User: How can a nanobody grip a surface where greasy side chains lie among charged ones, which are costly to take out of water? The target is the phosphohistidine phosphatase SixA from Sedimenticola.

The target sequence is: MKIIFIRHAIAEDRTTFAKSGKSDALRPLSEKGIKRMEQSRQGLQRVEPVADYIISSELMRAIQTADLISEVYPEAERKAISQLNPGSNPAKLNKRLAELPPDSTILLIGHEPDLSELISWYTNGSHFNFLQLKRGAACLLEFKGSPEPASAEMIWLLPPRQLRSLGQKK

The starting nanobody is: QVQLQESGGGLVQAGGSLRLSCAASGSVSSIVLMGWYRQAPGKQRELVAVILVSLIDYADSVKGRFTISRDNAKNTVYLQMDSLRPEDTAVYYCNAGLFGLSTIDYWGQGTQVTVSS

The two are predicted to dock like this:
Amino acid sequence: MKIIFIRHAIAEDRTTFAKSGKSDALRPLSEKGIKRMEQSRQGLQRVEPVADYIISSELMRAIQTADLISEVYPEAERKAISQLNPGSNPAKLNKRLAELPPDSTILLIGHEPDLSELISWYTNGSHFNFLQLKRGAACLLEFKGSPEPASAEMIWLLPPRQLRSLGQKK
Amino acid sequence: QVQLQESGGGLVQAGGSLRLSCAASGSVSSIVLMGWYRQAPGKQRELVAVILVSLIDYADSVKGRFTISRDNAKNTVYLQMDSLRPEDTAVYYCNAGLFGLSTIDYWGQGTQVTVSS
Repeated sequence: MKIIFIRHAIAEDRTTFAKSGKSDALRPLSEKGIKRMEQSRQGLQRVEPVADYIISSELMRAIQTADLISEVYPEAERKAISQLNPGSNPAKLNKRLAELPPDSTILLIGHEPDLSELISWYTNGSHFNFLQLKRGAACLLEFKGSPEPASAEMIWLLPPRQLRSLGQKK
Repeated sequence: QVQLQESGGGLVQAGGSLRLSCAASGSVSSIVLMGWYRQAPGKQRELVAVILVSLIDYADSVKGRFTISRDNAKNTVYLQMDSLRPEDTAVYYCNAGLFGLSTIDYWGQGTQVTVSS
């Protein structure tokens, strides 16, 4: 199984959005975040041409990021799940992922620090974070079968600038 | 387009209960967000409760007293309001939003809730 961990794109400013009186869960992507993700998704498709599932948290900024990415993977199944929401239990997420075919390629769109904690847990079984994903960054972990803690190999980590640069090349 | 119809408002004594309903009609298959806002006279509209996919959030002032729920078969969202206070007096608006990058929300006409001491 291949799992690509993606931090949601740049959202509107939290303090400015709070003035609307709407829940922070509704805080959308900024115009800058949309434009940068449109460039990054092209680079992502070039390094991983096929995706079987695109799964996001239920927060608006993650939903919108996943929707943008889905446009370049029209055959991928699109879902939003609570197990990717901030503060979710890694074991519950793993149970959901283990139900998918073991040869699947899965894109997960979520939040920091949760994604970095998942990467640590999947690579070495630790909850100690050894990296931090920038908004729009992606990290590929590979498993020999269904995902288990301390069983993944990290294949690559691409910051958002490098993803955008890859999307612009012919 | 989406049309929203609120019902269940009225006059109630402090400590009482009301249940608001909001039925969605039209192009409802894309609705991922439903919720309730309220506006008291001379105040700005404020969040009361929201369901985004399965995520539920409440304003601090109503936690433990109000419960939001949804019936997907009827495309209807409910707000159960218990232990009502005079400060809860407001027009309550149903809100709905769709998947995608649209910033356009749909709003109901509002239903008046009045809590007497």

Model: It has to cover the nonpolar patches while leaving polar groups either water or a partner. The structures and outcomes here are computed rather than measured, with each effect judged by comparing predicted interfaces. Numbering runs sequentially along each chain, not by an antibody scheme.

Initially, the binder's CDR2 loop lies along target A25 and E58 to M60, while CDR3 reaches I63, Q64 and L68. Each round is compared with the template, the best design so far.

User: What happens with V53G in CDR2 and T103R in CDR3?

Model: The pair scores below the template, with no reliable pose. Binder V53 rests against target E58, while T103 has no consistent partner. Glycine removes that packing and may loosen the loop, but the arginine could equally be responsible.

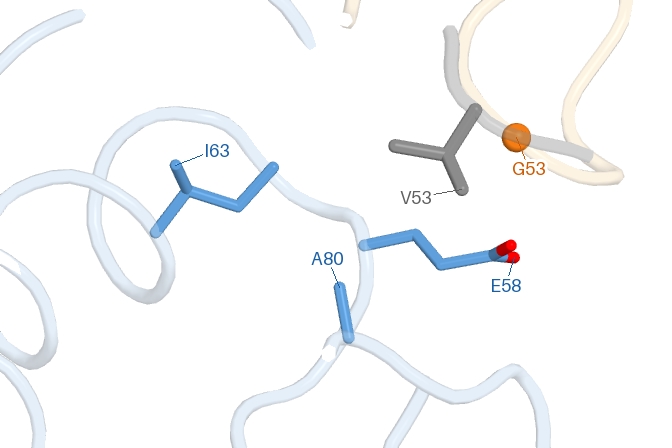
V53G is shown with target E58, I63 and A80, with the old side chain gray, the new one orange and target residues blue. Here and below, any dashes link polar atoms that lie close in one sampled model; the text follows the consensus of the predictions, so the two can differ.

User: And V53I?

Model: It scores about level, so valine stays. Isoleucine meets target E58 just as valine does. Binder L55 picks up target A25 while binder V50 loses target L26, and the extra carbon brings no evident benefit.

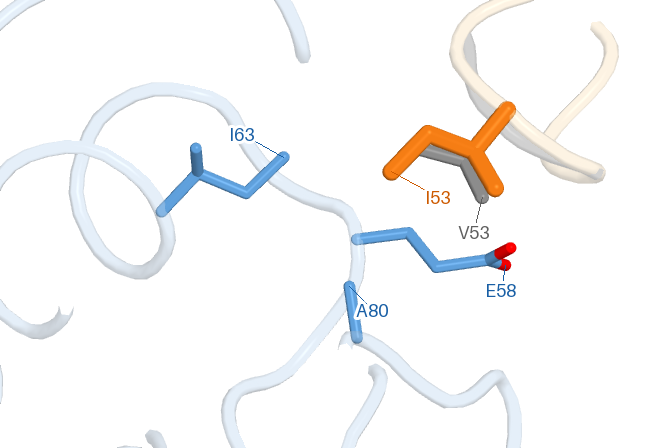
V53I is shown with target E58, I63 and A80.

User: What about S54N with D57N, both in CDR2?

Model: That scores far below the template and leaves the pose uncertain. Binder S54 hydrogen-bonds to target E58 through both backbone and side chain, and binder D57 bonds to target S23. Asparagine lengthens the first and neutralizes the second, and either could upset those bonds.

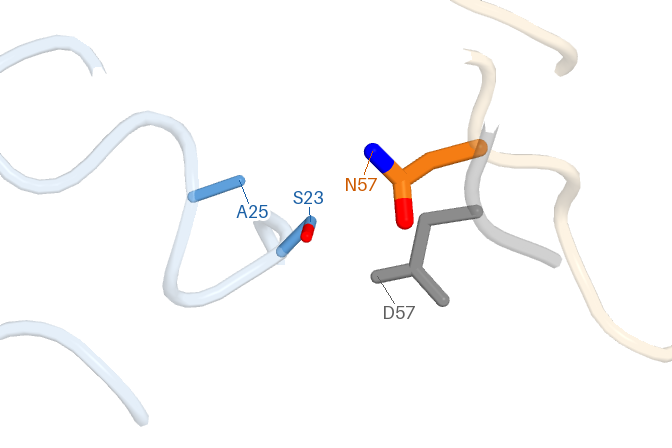
D57N is shown with target S23 and A25.

User: How does S30D in CDR1 fare?

Model: It scores above the template and is carried forward. Neither serine nor aspartate makes steady contact with the target, so the contacts do not explain the gain.

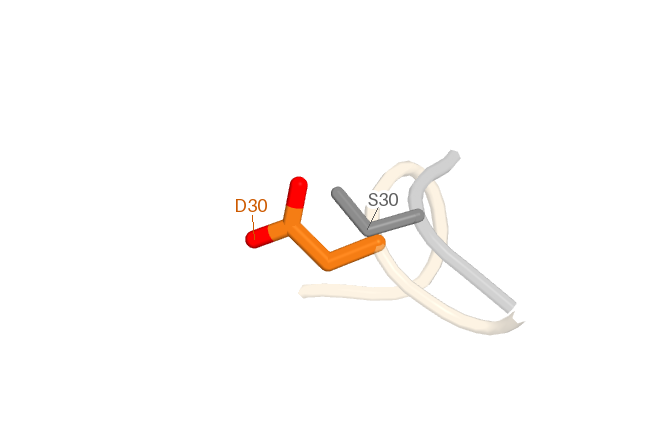
S30D is shown with no target residue close enough to draw.

User: What do G97R and T103W do in CDR3?

Model: Together they score far above the template, and both are kept. Neither old residue engages the target consistently. Now W103 lies against target I34, Q64, D67 and L68, while R97 grazes M60 and Q64. Binder L101 gives up target L68, but binder V32 reaches target I63 and binder F99 reaches target A80. Tryptophan's broad ring plausibly suits this partly nonpolar helical surface, though the round cannot divide the credit.

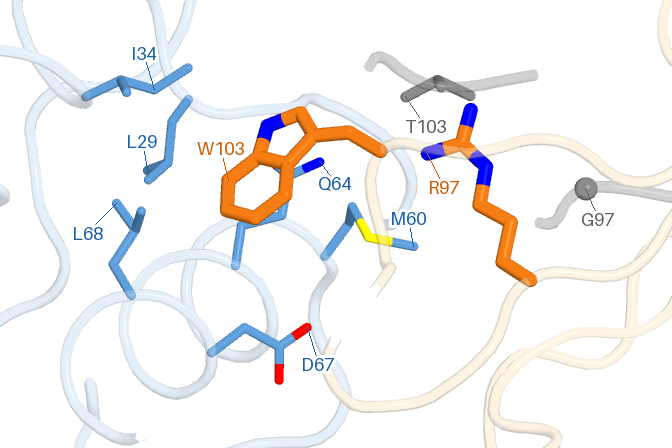
T103W and G97R are shown with target L29, I34, M60, Q64, D67 and L68.

User: Back in CDR2, what about S54V?

Model: The design falls far below the template, with no dependable pose. Valine lacks the hydroxyl that serine offers target E58, and its branching may disturb the backbone bond too. Alongside the asparagine round, this suggests a need for a small hydrogen-bond donor.

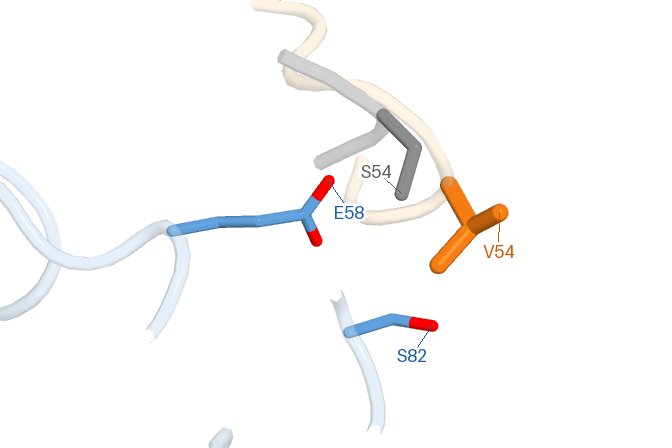
S54V is shown with target E58 and S82.

User: What does L33H do in CDR1?

Model: It scores far below the template. Leucine only brushes target L26 and M60, and histidine sits more fully against L26. However, binder L52 loses target A25, L59 and I63, despite new contacts from binder L47 and V53. The polar ring may fit poorly here and shift the adjacent CDR2.

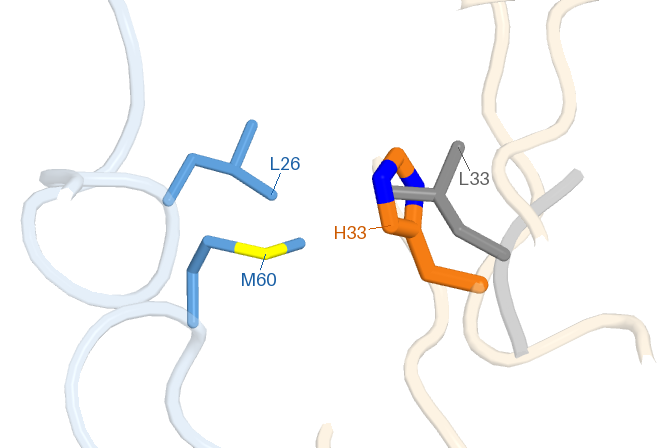
L33H is shown with target L26 and M60.

User: And L52I in CDR2?

Model: This substitution scores above the template and joins it. Leucine touches target A25, E58, L59 and I63, whereas isoleucine settles on A25 and L26. Binder L47, L55 and F99 gain target S23, A25 and K79 respectively, while binder V53 loses target A80. Branching closer to the backbone may seat the loop better while keeping the position nonpolar.

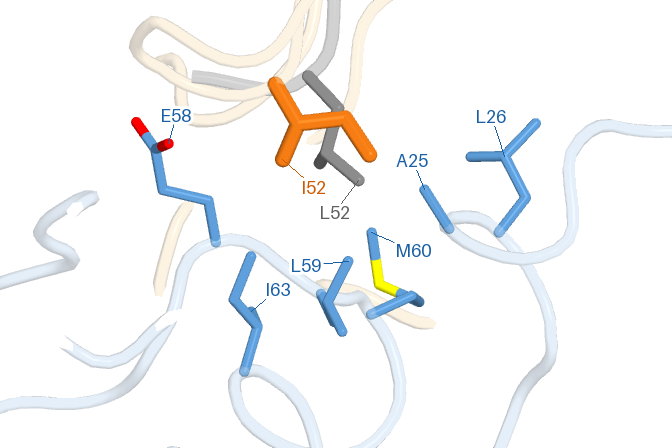
L52I is shown with target A25, L26, E58, L59, M60 and I63.

User: What comes of L98M with F99E in CDR3?

Model: They land far below the template. Binder F99 lies along the target strand at R78, K79 and A80, but glutamate merely skims D67 and R78. M98 loses leucine's faint touch on target D67, and binder V32 leaves target I63. Although the strand is basic, ring packing may matter more than an opposite charge; the methionine's share is unknown.

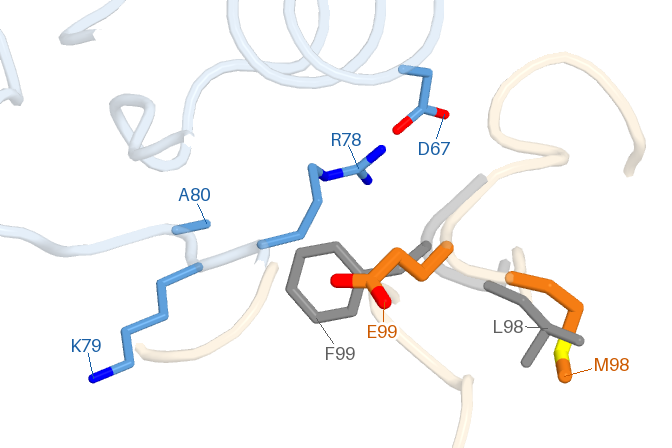
F99E and L98M are shown with target D67, R78, K79 and A80.

User: What about R97S alone?

Model: Serine scores below the template. Arginine's light contacts with target M60 and Q64 disappear, and binder F99 loses target K79. So R97 contributes in this template, perhaps by helping to position CDR3.

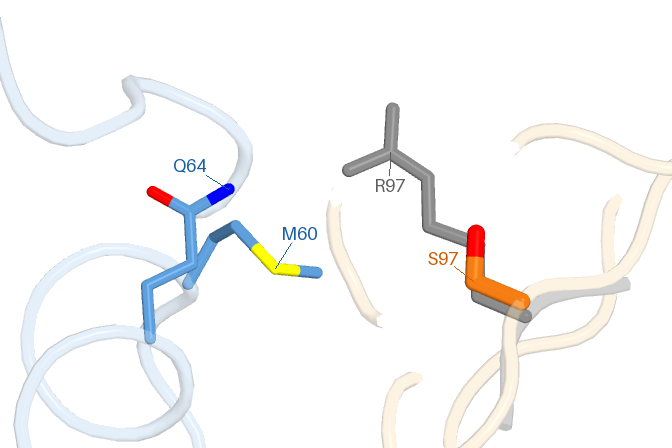
R97S is shown with target M60 and Q64.

User: And I52T together with R97L?

Model: The combination scores far below the template, and no pose is convincing. Threonine puts a hydroxyl where isoleucine meets nonpolar target A25 and L26, while leucine removes arginine's charge and reach near M60 and Q64. This round cannot separate the effects.

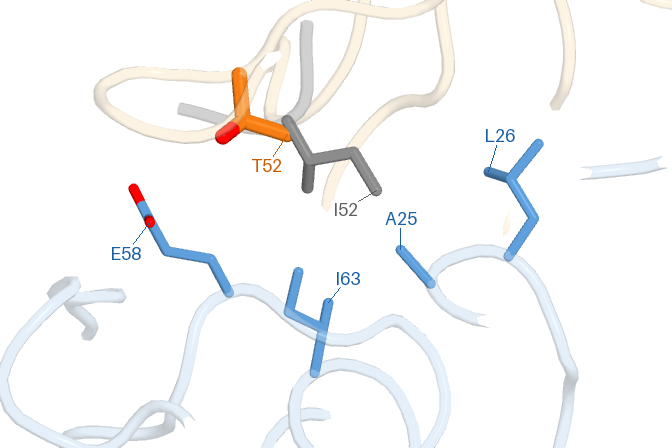
I52T is shown with target A25, L26, E58 and I63, with the variant laid onto the earlier design's pose.

User: How does S102M in CDR3 turn out?

Model: It drops the design far below the template. Binder S102 hydrogen-bonds to target D67 through backbone and side chain. Methionine instead lies against target M60 and I63, and binder F99 replaces V32 on I63. The new greasy contacts apparently cannot make up for leaving the carboxylate without serine's bonds.

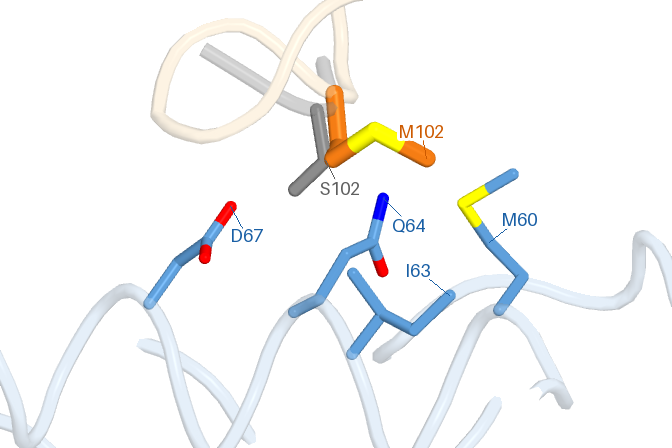
S102M is shown with target M60, I63, Q64 and D67.

User: What about R97N with F99W?

Model: The pair scores below the template. Asparagine has no steady contact where arginine grazes target M60 and Q64. Tryptophan keeps target R78 and A80 but exchanges K79 for I63. Since replacing R97 with serine also costs something, the larger ring is not necessarily at fault.

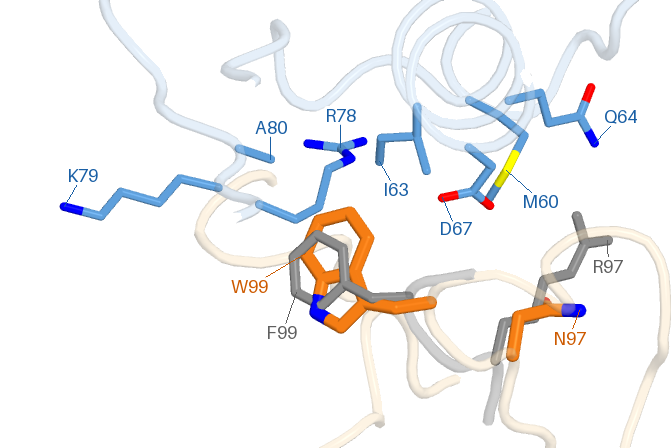
F99W and R97N are shown with target M60, I63, Q64, D67, R78, K79 and A80.

User: What happens with L55K in CDR2 and S102Y in CDR3?

Model: That design scores far below the template and has no trustworthy pose. Lysine brings a charge where leucine covers target A25 and E58. Tyrosine has a hydroxyl, but probably holds it too far out to reproduce serine's bond to target D67. Either substitution could be responsible.

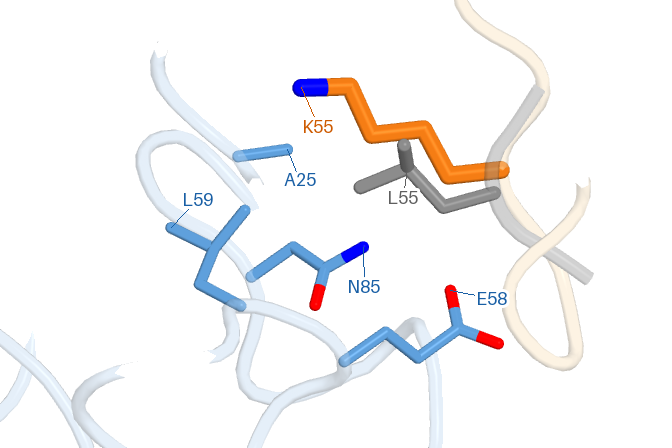
L55K is shown with target A25, E58, L59 and N85, with the variant laid onto the earlier design's pose.

User: And V53T?

Model: Threonine scores below the template. Like valine, it rests on target E58, and binder I52 and L55 add contacts there. Across the interface, binder L101 meets target D67 while binder S102 loses its side-chain bond to it. Given the earlier isoleucine result, position 53 seems to prefer a nonpolar side chain, perhaps to maintain the overall seating.

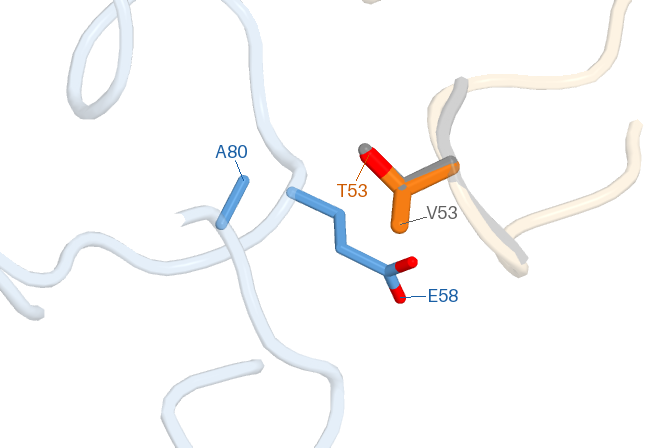
V53T is shown with target E58 and A80.

User: What does I52T do by itself?

Model: It scores far below the template. Threonine leaves target A25 and L26 to pack against E58 and hydrogen-bond to it. Binder V53 trades its packing on E58 for a backbone bond, and binder L55 loses both A25 and E58, although binder L33 gains target M60. The hydroxyl seems to draw the loop away from the nonpolar patch, which could also account for the result with R97L.

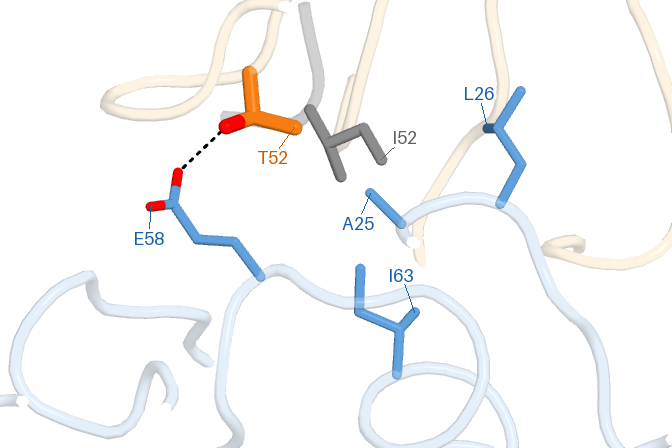
I52T is shown with target A25, L26, E58 and I63.

User: Which design is best overall?

Model: The one carrying S30D, L52I, G97R and T103W. It scores far above the start, and its interface is predicted with confidence.

Its sequence is: QVQLQESGGGLVQAGGSLRLSCAASGSVSDIVLMGWYRQAPGKQRELVAVIIVSLIDYADSVKGRFTISRDNAKNTVYLQMDSLRPEDTAVYYCNARLFGLSWIDYWGQGTQVTVSS

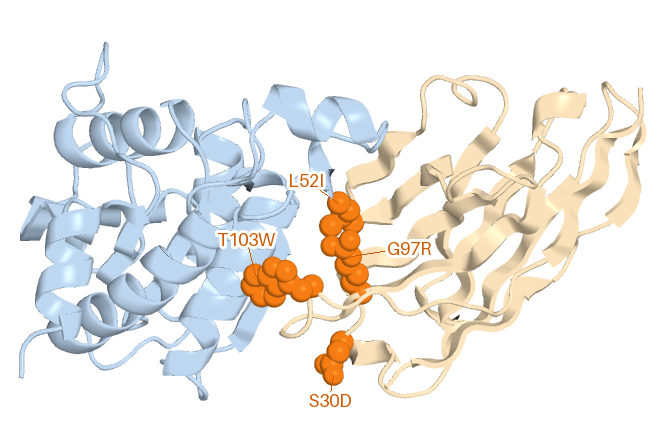
The whole final complex is shown with the target pale blue, the binder pale orange and side chains that differ from the start as orange spheres.

User: So what does this target want from a binder?

Model: The predictions favor small hydrogen-bond donors at its carboxylates, with nonpolar packing around them. Binder S54 serves target E58, while S102 and the G100 backbone serve target D67. Binder D57 also bonds to target S23, though it is never changed alone.

In CDR2, they favor isoleucine at 52 against target A25 and L26, and valine or isoleucine at 53, with L55 covering A25 and E58. Framework L47 lies on target K22, S23 and L26, and binder V32 on target I63. In CDR3, the favored design sets aromatic F99 along target R78 to A80 and W103 against I34, Q64 and L68, although neither is tested in isolation. Arginine at 97 helps despite its light contact, and aspartate at 30 helps for reasons the contacts do not reveal.

The predictions argue against threonine at binder 52 or 53, histidine at 33, and larger, greasy replacements for S54 or S102. A new contact is a poor trade here when it displaces the serines' hydrogen bonds or the packing beside them.